Reading the interface of a minibinder for an MmcQ/YjbR family protein

The starting design is a helical minibinder of 71 residues that rests its second and third helices against the target, an MmcQ/YjbR family DNA-binding protein. All structures and outcomes here are computational predictions, untested by experiment.

Target sequence: MTLFDRKTFDRVLGEWPGVRFVDQWDSHVAKVGDKVFAVLGEREDWRLVVKCSEESFEILTSLEGIAQAPYFAKRKWISIGDHSPLEQEELEHYVRRSYELVAAGLTKKLRGELGIVIDNAPRL

Starting binder: QSAIFERLEEELERLARSGTPAIRRALRKILKRLRKAKAKGNPDKAEEDDLFPALRIILRIARRRARRRRQ

Here is the predicted structure of the unmutated complex.
């Protein structure tokens, strides 16, 4: 019933424009415009991996079960374990934020082609 | 407005004194960011999307822990 379940993960994320899934790295990977924005793995330190803002990174990694993700250290990626205190709605919020952050890095042309609408102001 | 921010700061400071080391670290970071936001007057999009959701999570955890300690 949570995003840690593959069917739920695909159902929730699959509604968003430009999202597709591929299995790689022994994991289930969600991409927008060929860019990874979420990874669903099986390891404790690689369970639900998402990009986050610097603000969110500093706060969330203070919580039990949430840590800087391996292999993504320079880009503020976190791994959220299934024993973390985040509830389903909070998990969905941060996966959505990851989608928005990654999609904001795509070209305006590609976002238009994929039907992606995010807010009107780049903040980077 | 100003009175609301001051009461929130007081509650966060109280929770920071009584929380676990992890909760205290998180609350201190939030307080620093909240004071910066208060100085601006209005929240920006990053605060709405990132800071306030994280604040709500930390408050929920800290309040739940405080209730358990009373029982």
């Amino acid at each position: 019933m949570t995003l840690f379940d593959r069917k739920t993960f695909d159902r929730v994320l699959g509604e968003w424009p430009g999202v597709r899934f591929v299995d790689q790295w022994d994991s289930h990977v969600a991409k927008v415009g060929d860019k990874v924005f979420a990874v669903l793995g099986e390891r404790e330190d690689w369970r639900l991996v998402v990009k986050c803002s610097e603000e969110s990174f500093e706060i969330l990694t203070s919580l039990e079960g949430i840590a800087q993700a391996p292999y993504f250290a320079k880009r503020k990626w976190i791994s959220i374990g299934d024993h973390s205190p985040l509830e389903q709605e909070e998990l969905e919020h941060y996966v959505r934020r990851s989608y928005e952050l990654v999609a904001a890095g795509l070209t305006k042309k590609l976002r238009g082609e994929l039907g992606i609408v995010i807010d009107n102001a780049p903040r980077l | 407005q100003s009175a609301i921010f001051e009461r929130l700061e007081e509650e966060l400071e109280r929770l920071a004194r009584s929380g676990t080391p992890a909760i205290r670290r998180a609350l201190r970071k939030i307080l620093k960011r909240l004071r910066k936001a208060k100085a601006k007057g209005n929240p920006d999009k990053a605060e709405e999307d990132d800071l306030f959701p994280a604040l709500r999570i930390i408050l929920r955890i800290a309040r739940r822990r405080a209730r358990r300690r009373r029982q």

Binder I30, A54, I57, I58 and I61 cover a hydrophobic patch formed by target I59, L63, P85, L86 and Y94. Around it, binder K29, R60 and R64 meet target glutamates, while binder D49 and D50 pair with target R97. Each mutant is built on the running best and compared with it, and every mutation is in the binder.

1. What does A22R+R60V do? A22 grazes target S62, while R60 forms salt bridges with target E87 and E90 and a hydrogen bond to the P85 backbone. The calculation strongly disfavors the mutant, which has no reliable pose. Valine cannot supply arginine's polar contacts, a plausible cause, though A22R may contribute.

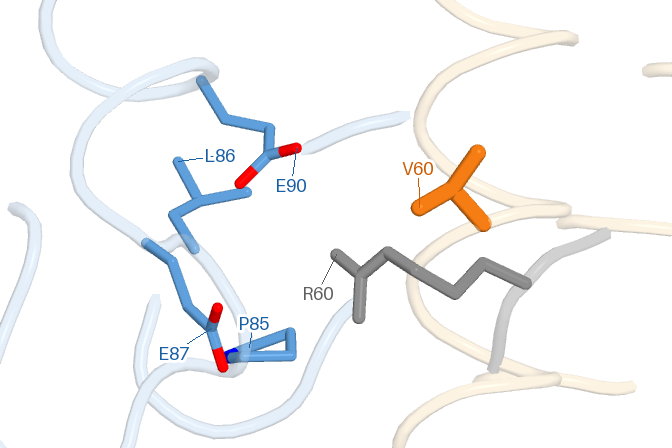
R60V near target P85, L86, E87 and E90, with the old side chain gray, the new one orange and target residues blue. Throughout, dashed lines are the polar contacts of just the one model drawn; the text follows the consensus of the predictions, so the two can differ.

2. How does A26E+I61L fare? A26 brushes target S62, and I61 lies against target L63 and P85. The pair is predicted to be tolerated, without gain, so the starting design stays. L61 keeps the P85 contact but loses L63, and E26 sits near the like charge of target E58. Neither seems to cost much.

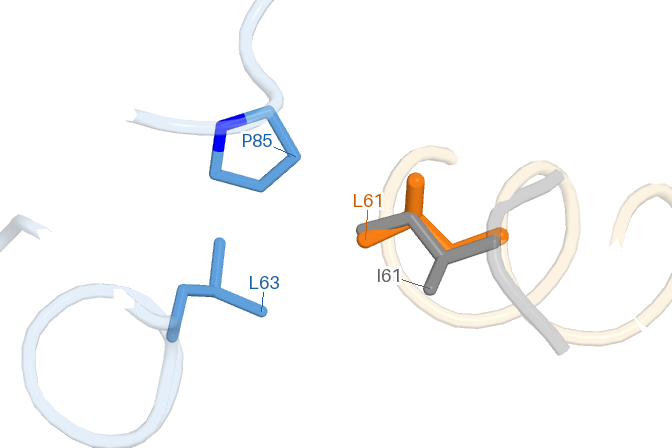
I61L beside target L63 and P85.

3. What follows from A37I+P53V? A37 has no stable target contact, and P53 rests on target H93. The modelled interface improves greatly, making this the running best. V53 touches target E90, H93 and Y94, while I37 stays clear. The pose shifts: binder K29 gains contact with target I59 and binder A46 with R97, and binder D50 trades its hydrogen bond to target S53 for one to H93. Binder D49 loosens its hold on H93 and R97. Valine probably fills this site better and restores the backbone hydrogen-bond donor that proline lacks, but its effect is not isolated.

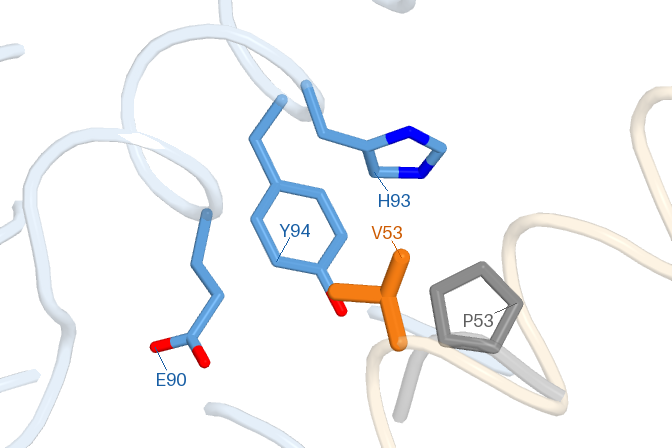
P53V with target E90, H93 and Y94.

4. What about A54I? A54 sits against target I59. The mutation is expected to hurt and is dropped. I54 touches target S56 as well as I59, but binder A46 loses contact with target R97. The larger side chain may prop the helix away from the surface.

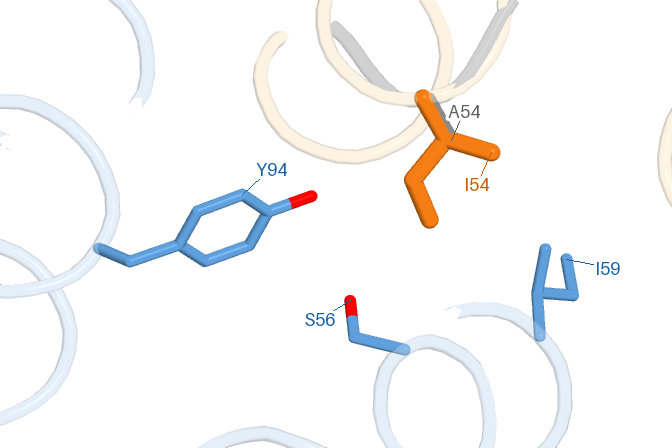
A54I among target S56, I59 and Y94.

5. How does the interface respond to D50V+R56K? D50 hydrogen-bonds to target H93 and pairs with R97, and R56 now forms salt bridges with target E89 and E90. The mutant is predicted to be severely damaging, and no dependable binding arrangement emerges. Lysine keeps the charge, whereas valine places a nonpolar group among polar partners, so D50V is the likelier, though unproven, cause.

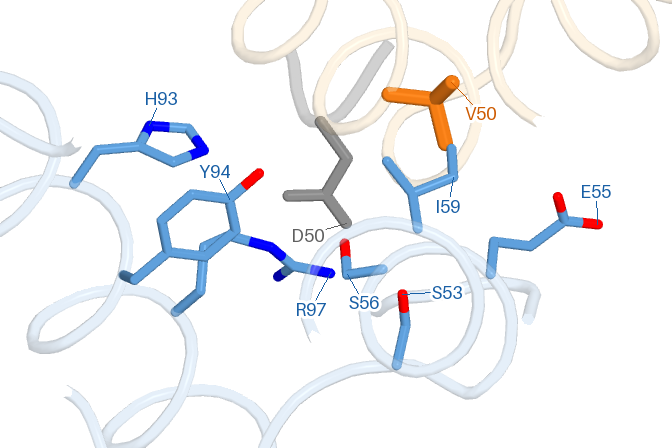
D50V with target residues including S56, H93 and R97.

6. Does L34V+A62I matter? Neither L34 nor A62 holds a steady contact with the target. The calculation favors the mutant, which becomes the running best. Both new residues also stay off the target. Elsewhere, binder P43 and K45 engage target R123, and binder K29 loses its hydrogen bond to the target E58 backbone. Altered packing within the binder could be responsible, but the contacts give no direct explanation.

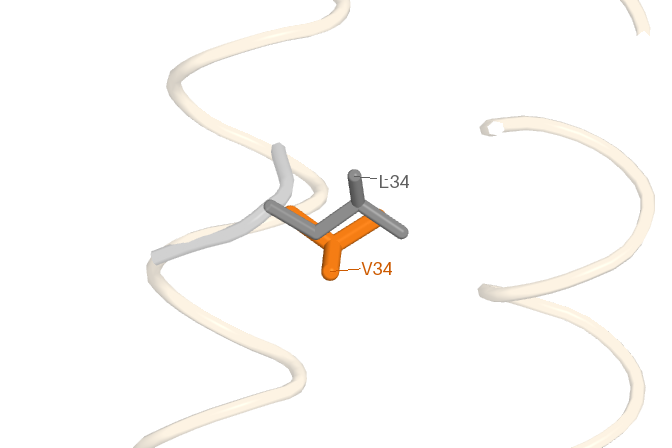
L34V, with no target residue close enough to draw.

7. What happens with R33L? R33 leans on target E55 without a salt bridge. The change is predicted to be advantageous and is carried forward. L33 keeps that contact, binder K32 gains a salt bridge to target E58, and binder K36 meets E55, while the contacts with target R123 disappear. A compact, helix-friendly leucine may let the neighboring lysines settle against the acidic edge.

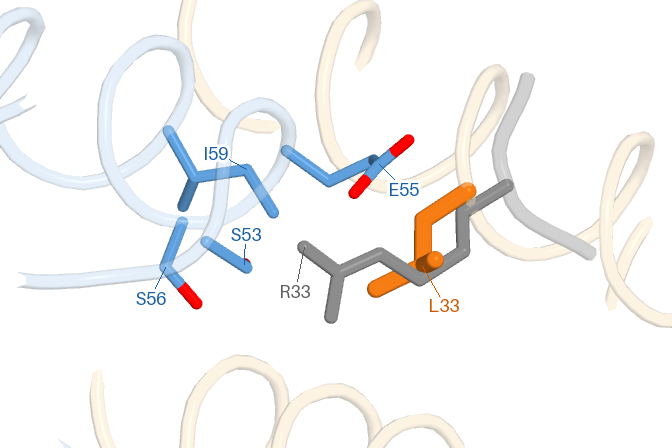
R33L near target S53, E55, S56 and I59.

8. What is the effect of K32E+E47Y? K32 pairs with target E58, while E47 lies near the like charge of target E55. The modelled interface deteriorates, and the running best stands. Y47 only skims target S53, E55 and R97, and E32 now faces an acid. Turning attraction into repulsion probably outweighs any relief at position 47.

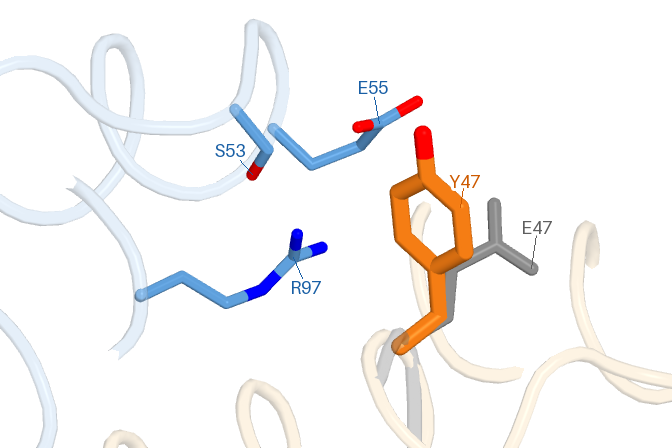
E47Y with target S53, E55 and R97.

9. Where does L33M+D50H lead? L33 contacts target E55, and D50 engages target H93 and R97. This mutant is heavily disfavored by the calculation. M33 moves to target I59, and H50 hydrogen-bonds to H93 and R97 without a salt bridge. Binder K32, K36 and A46 all lose contacts, suggesting that one or both new side chains disturb how the helices sit.

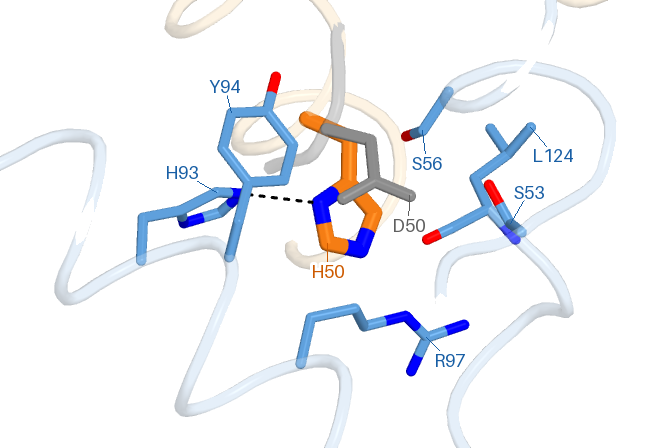
D50H with target residues including H93, Y94 and R97.

10. How does R56L+I57D turn out? R56 pairs with target E89, and I57 nestles against target L86 and E90. The mutations are expected to hurt badly, and the model finds no convincing placement. Aspartate would put a negative charge against a leucine and beside a glutamate, while L56 cannot form a salt bridge. Both may contribute.

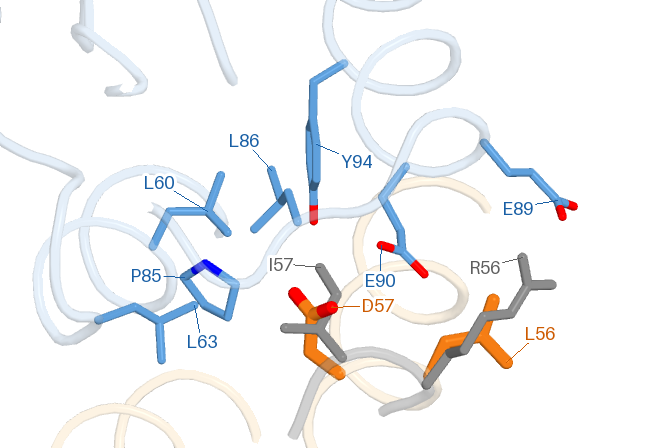
R56L+I57D laid onto the earlier design's pose, near target residues including L86, E89 and E90.

11. What does D50N change? D50 has its hydrogen bond to target H93 and its salt bridge to R97. The calculation is essentially indifferent, and aspartate stays. N50 hydrogen-bonds to target S56 and H93, while binder K45 gains target N120 and binder A46 loses R97. The charge therefore seems dispensable when a similarly sized polar group takes over.

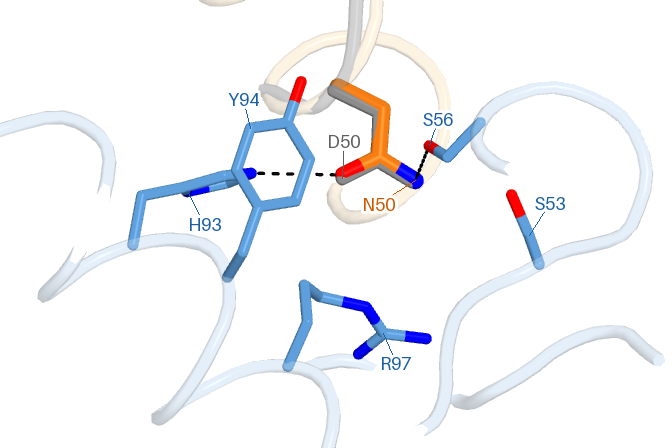
D50N with target residues including S56, H93 and R97.

12. What comes of A26G+R56M? A26 lightly touches target I59, S62 and L63, and R56 pairs with target E89. The mutant is predicted to be damaging and is set aside. G26 just reaches S62 and M56 grazes target E90, although binder D50 adds a hydrogen bond to target S56. The lost salt bridge and glycine's poor helix propensity are both plausible reasons.

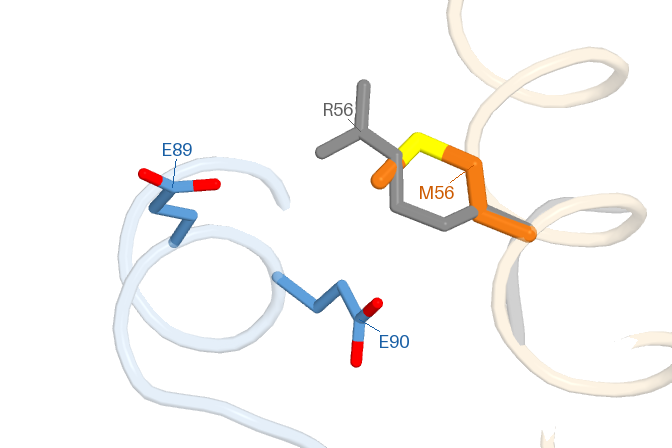
R56M beside target E89 and E90.

13. How does A54R compare? A54 lies close against target I59. The calculation disfavors the mutant by a wide margin and cannot place it with confidence. Together with A54I, this suggests a tight site with little room beyond a methyl group, where burying a charge would add to the penalty.

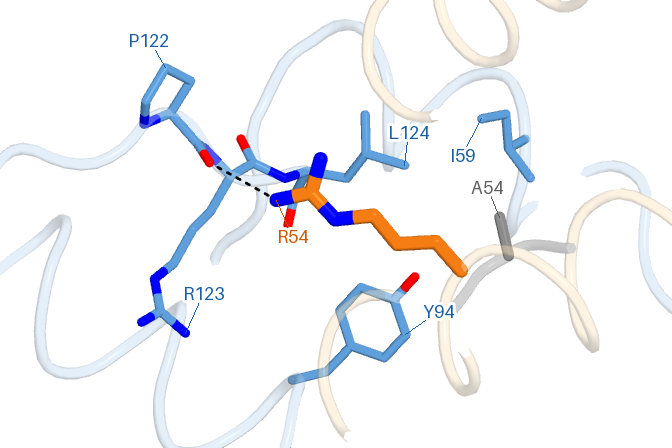
A54R with target residues including I59 and Y94.

14. Does K45L make a difference? K45 has no persistent target contact in the running best. The modelled interface is about as good as before, and lysine is retained. L45 also finds no lasting partner, so this position seems peripheral.

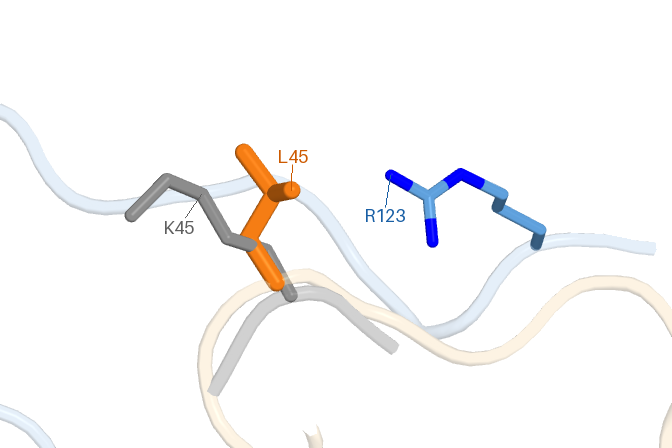
K45L near target R123.

15. What does A22K+E47D bring? A22 barely reaches target S62, and E47 sits near target E55. Both changes together are predicted to be neutral and are not kept. K22 forms a salt bridge with target E64, and D47 forms one with R97 while remaining near E55. Such pairs at the rim may gain little because water competes for them.

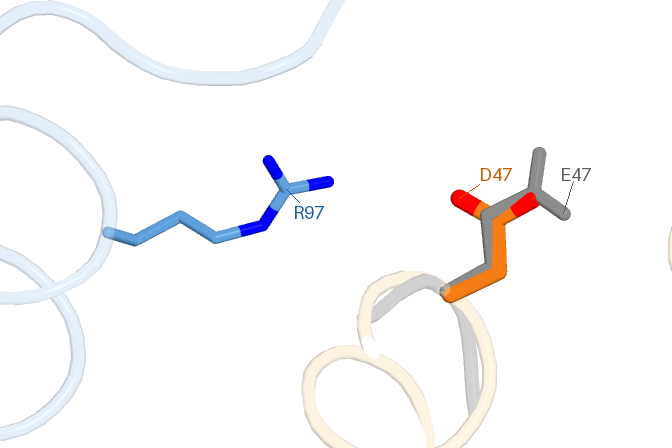
E47D beside target R97.

16. What about D49F? D49 now makes only glancing contact with target H93. The mutation is predicted to be tolerated, leaving the running best unchanged. F49 touches H93 just as lightly, so the ring apparently finds no pocket to fill.

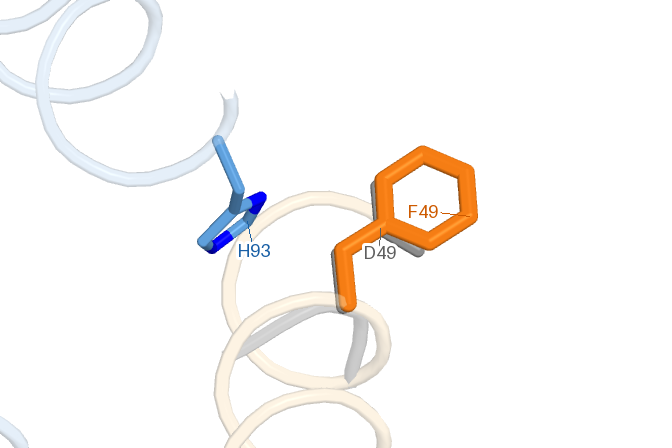
D49F near target H93.

17. How does K32V+D50S perform? K32 pairs with target E58, and D50 meets target H93 and R97. The modelled interface deteriorates, so neither mutation is adopted. V32 leaves the target, and S50 keeps only the H93 hydrogen bond. Serine may be too short to replace aspartate as asparagine does, and valine suits helices poorly, but the two effects cannot be separated.

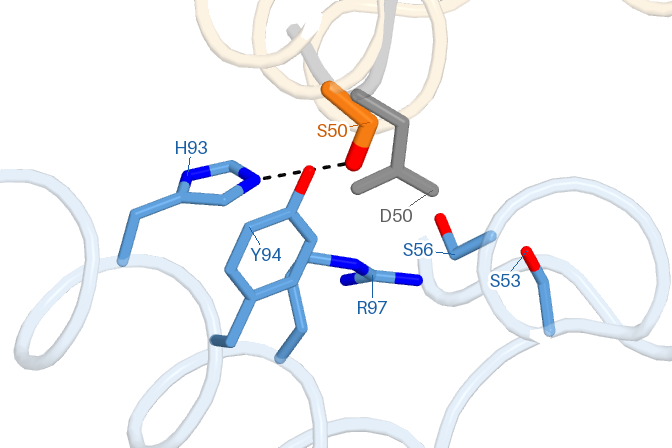
D50S with target residues including S56, H93 and R97.

18. What does K32M do? K32 holds the salt bridge with target E58. The calculation shows no real preference, and lysine stays. M32 has no stable target contact, so this salt bridge appears expendable and its loss alone is unlikely to explain mutants 8 and 17.

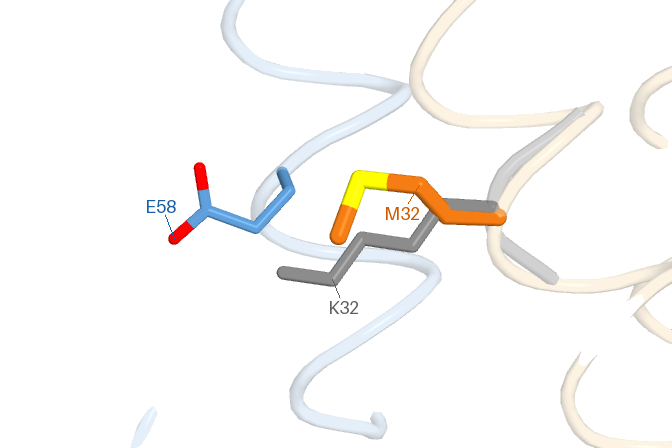
K32M near target E58.

The best design overall is mutant 7, carrying R33L+L34V+A37I+P53V+A62I. Its interface is modelled with confidence, and the calculation favors it strongly over the start.

Final binder: QSAIFERLEEELERLARSGTPAIRRALRKILKLVRKIKAKGNPDKAEEDDLFVALRIILRIIRRRARRRRQ

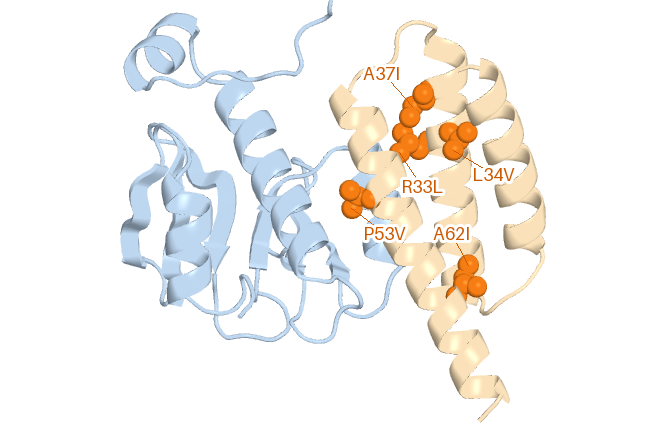
The final complex, with the target pale blue, the binder pale orange and side chains that differ from the start as orange spheres.

The predictions favor a close-fitting hydrophobic center. Binder I30 and a small A54 meet target I59, V53 covers target H93 and Y94, I57 lies against target L86, and isoleucine or leucine at 61 meets target P85. On the second helix, leucine is preferred to arginine at 33.

Around that center, the predictions favor aspartate or asparagine at binder position 50, hydrogen-bonding to target H93. They also support keeping binder R56 and R60 opposite target E89, E87 and E90, although these arginines are changed only in paired mutations. Binder positions 45 and 49 are permissive, and 32 accepts methionine. Avoid bulk at 54, and treat an acid at 32 or 57 and valine, histidine or serine at 50 as risks, since each appears only in a disfavored pair.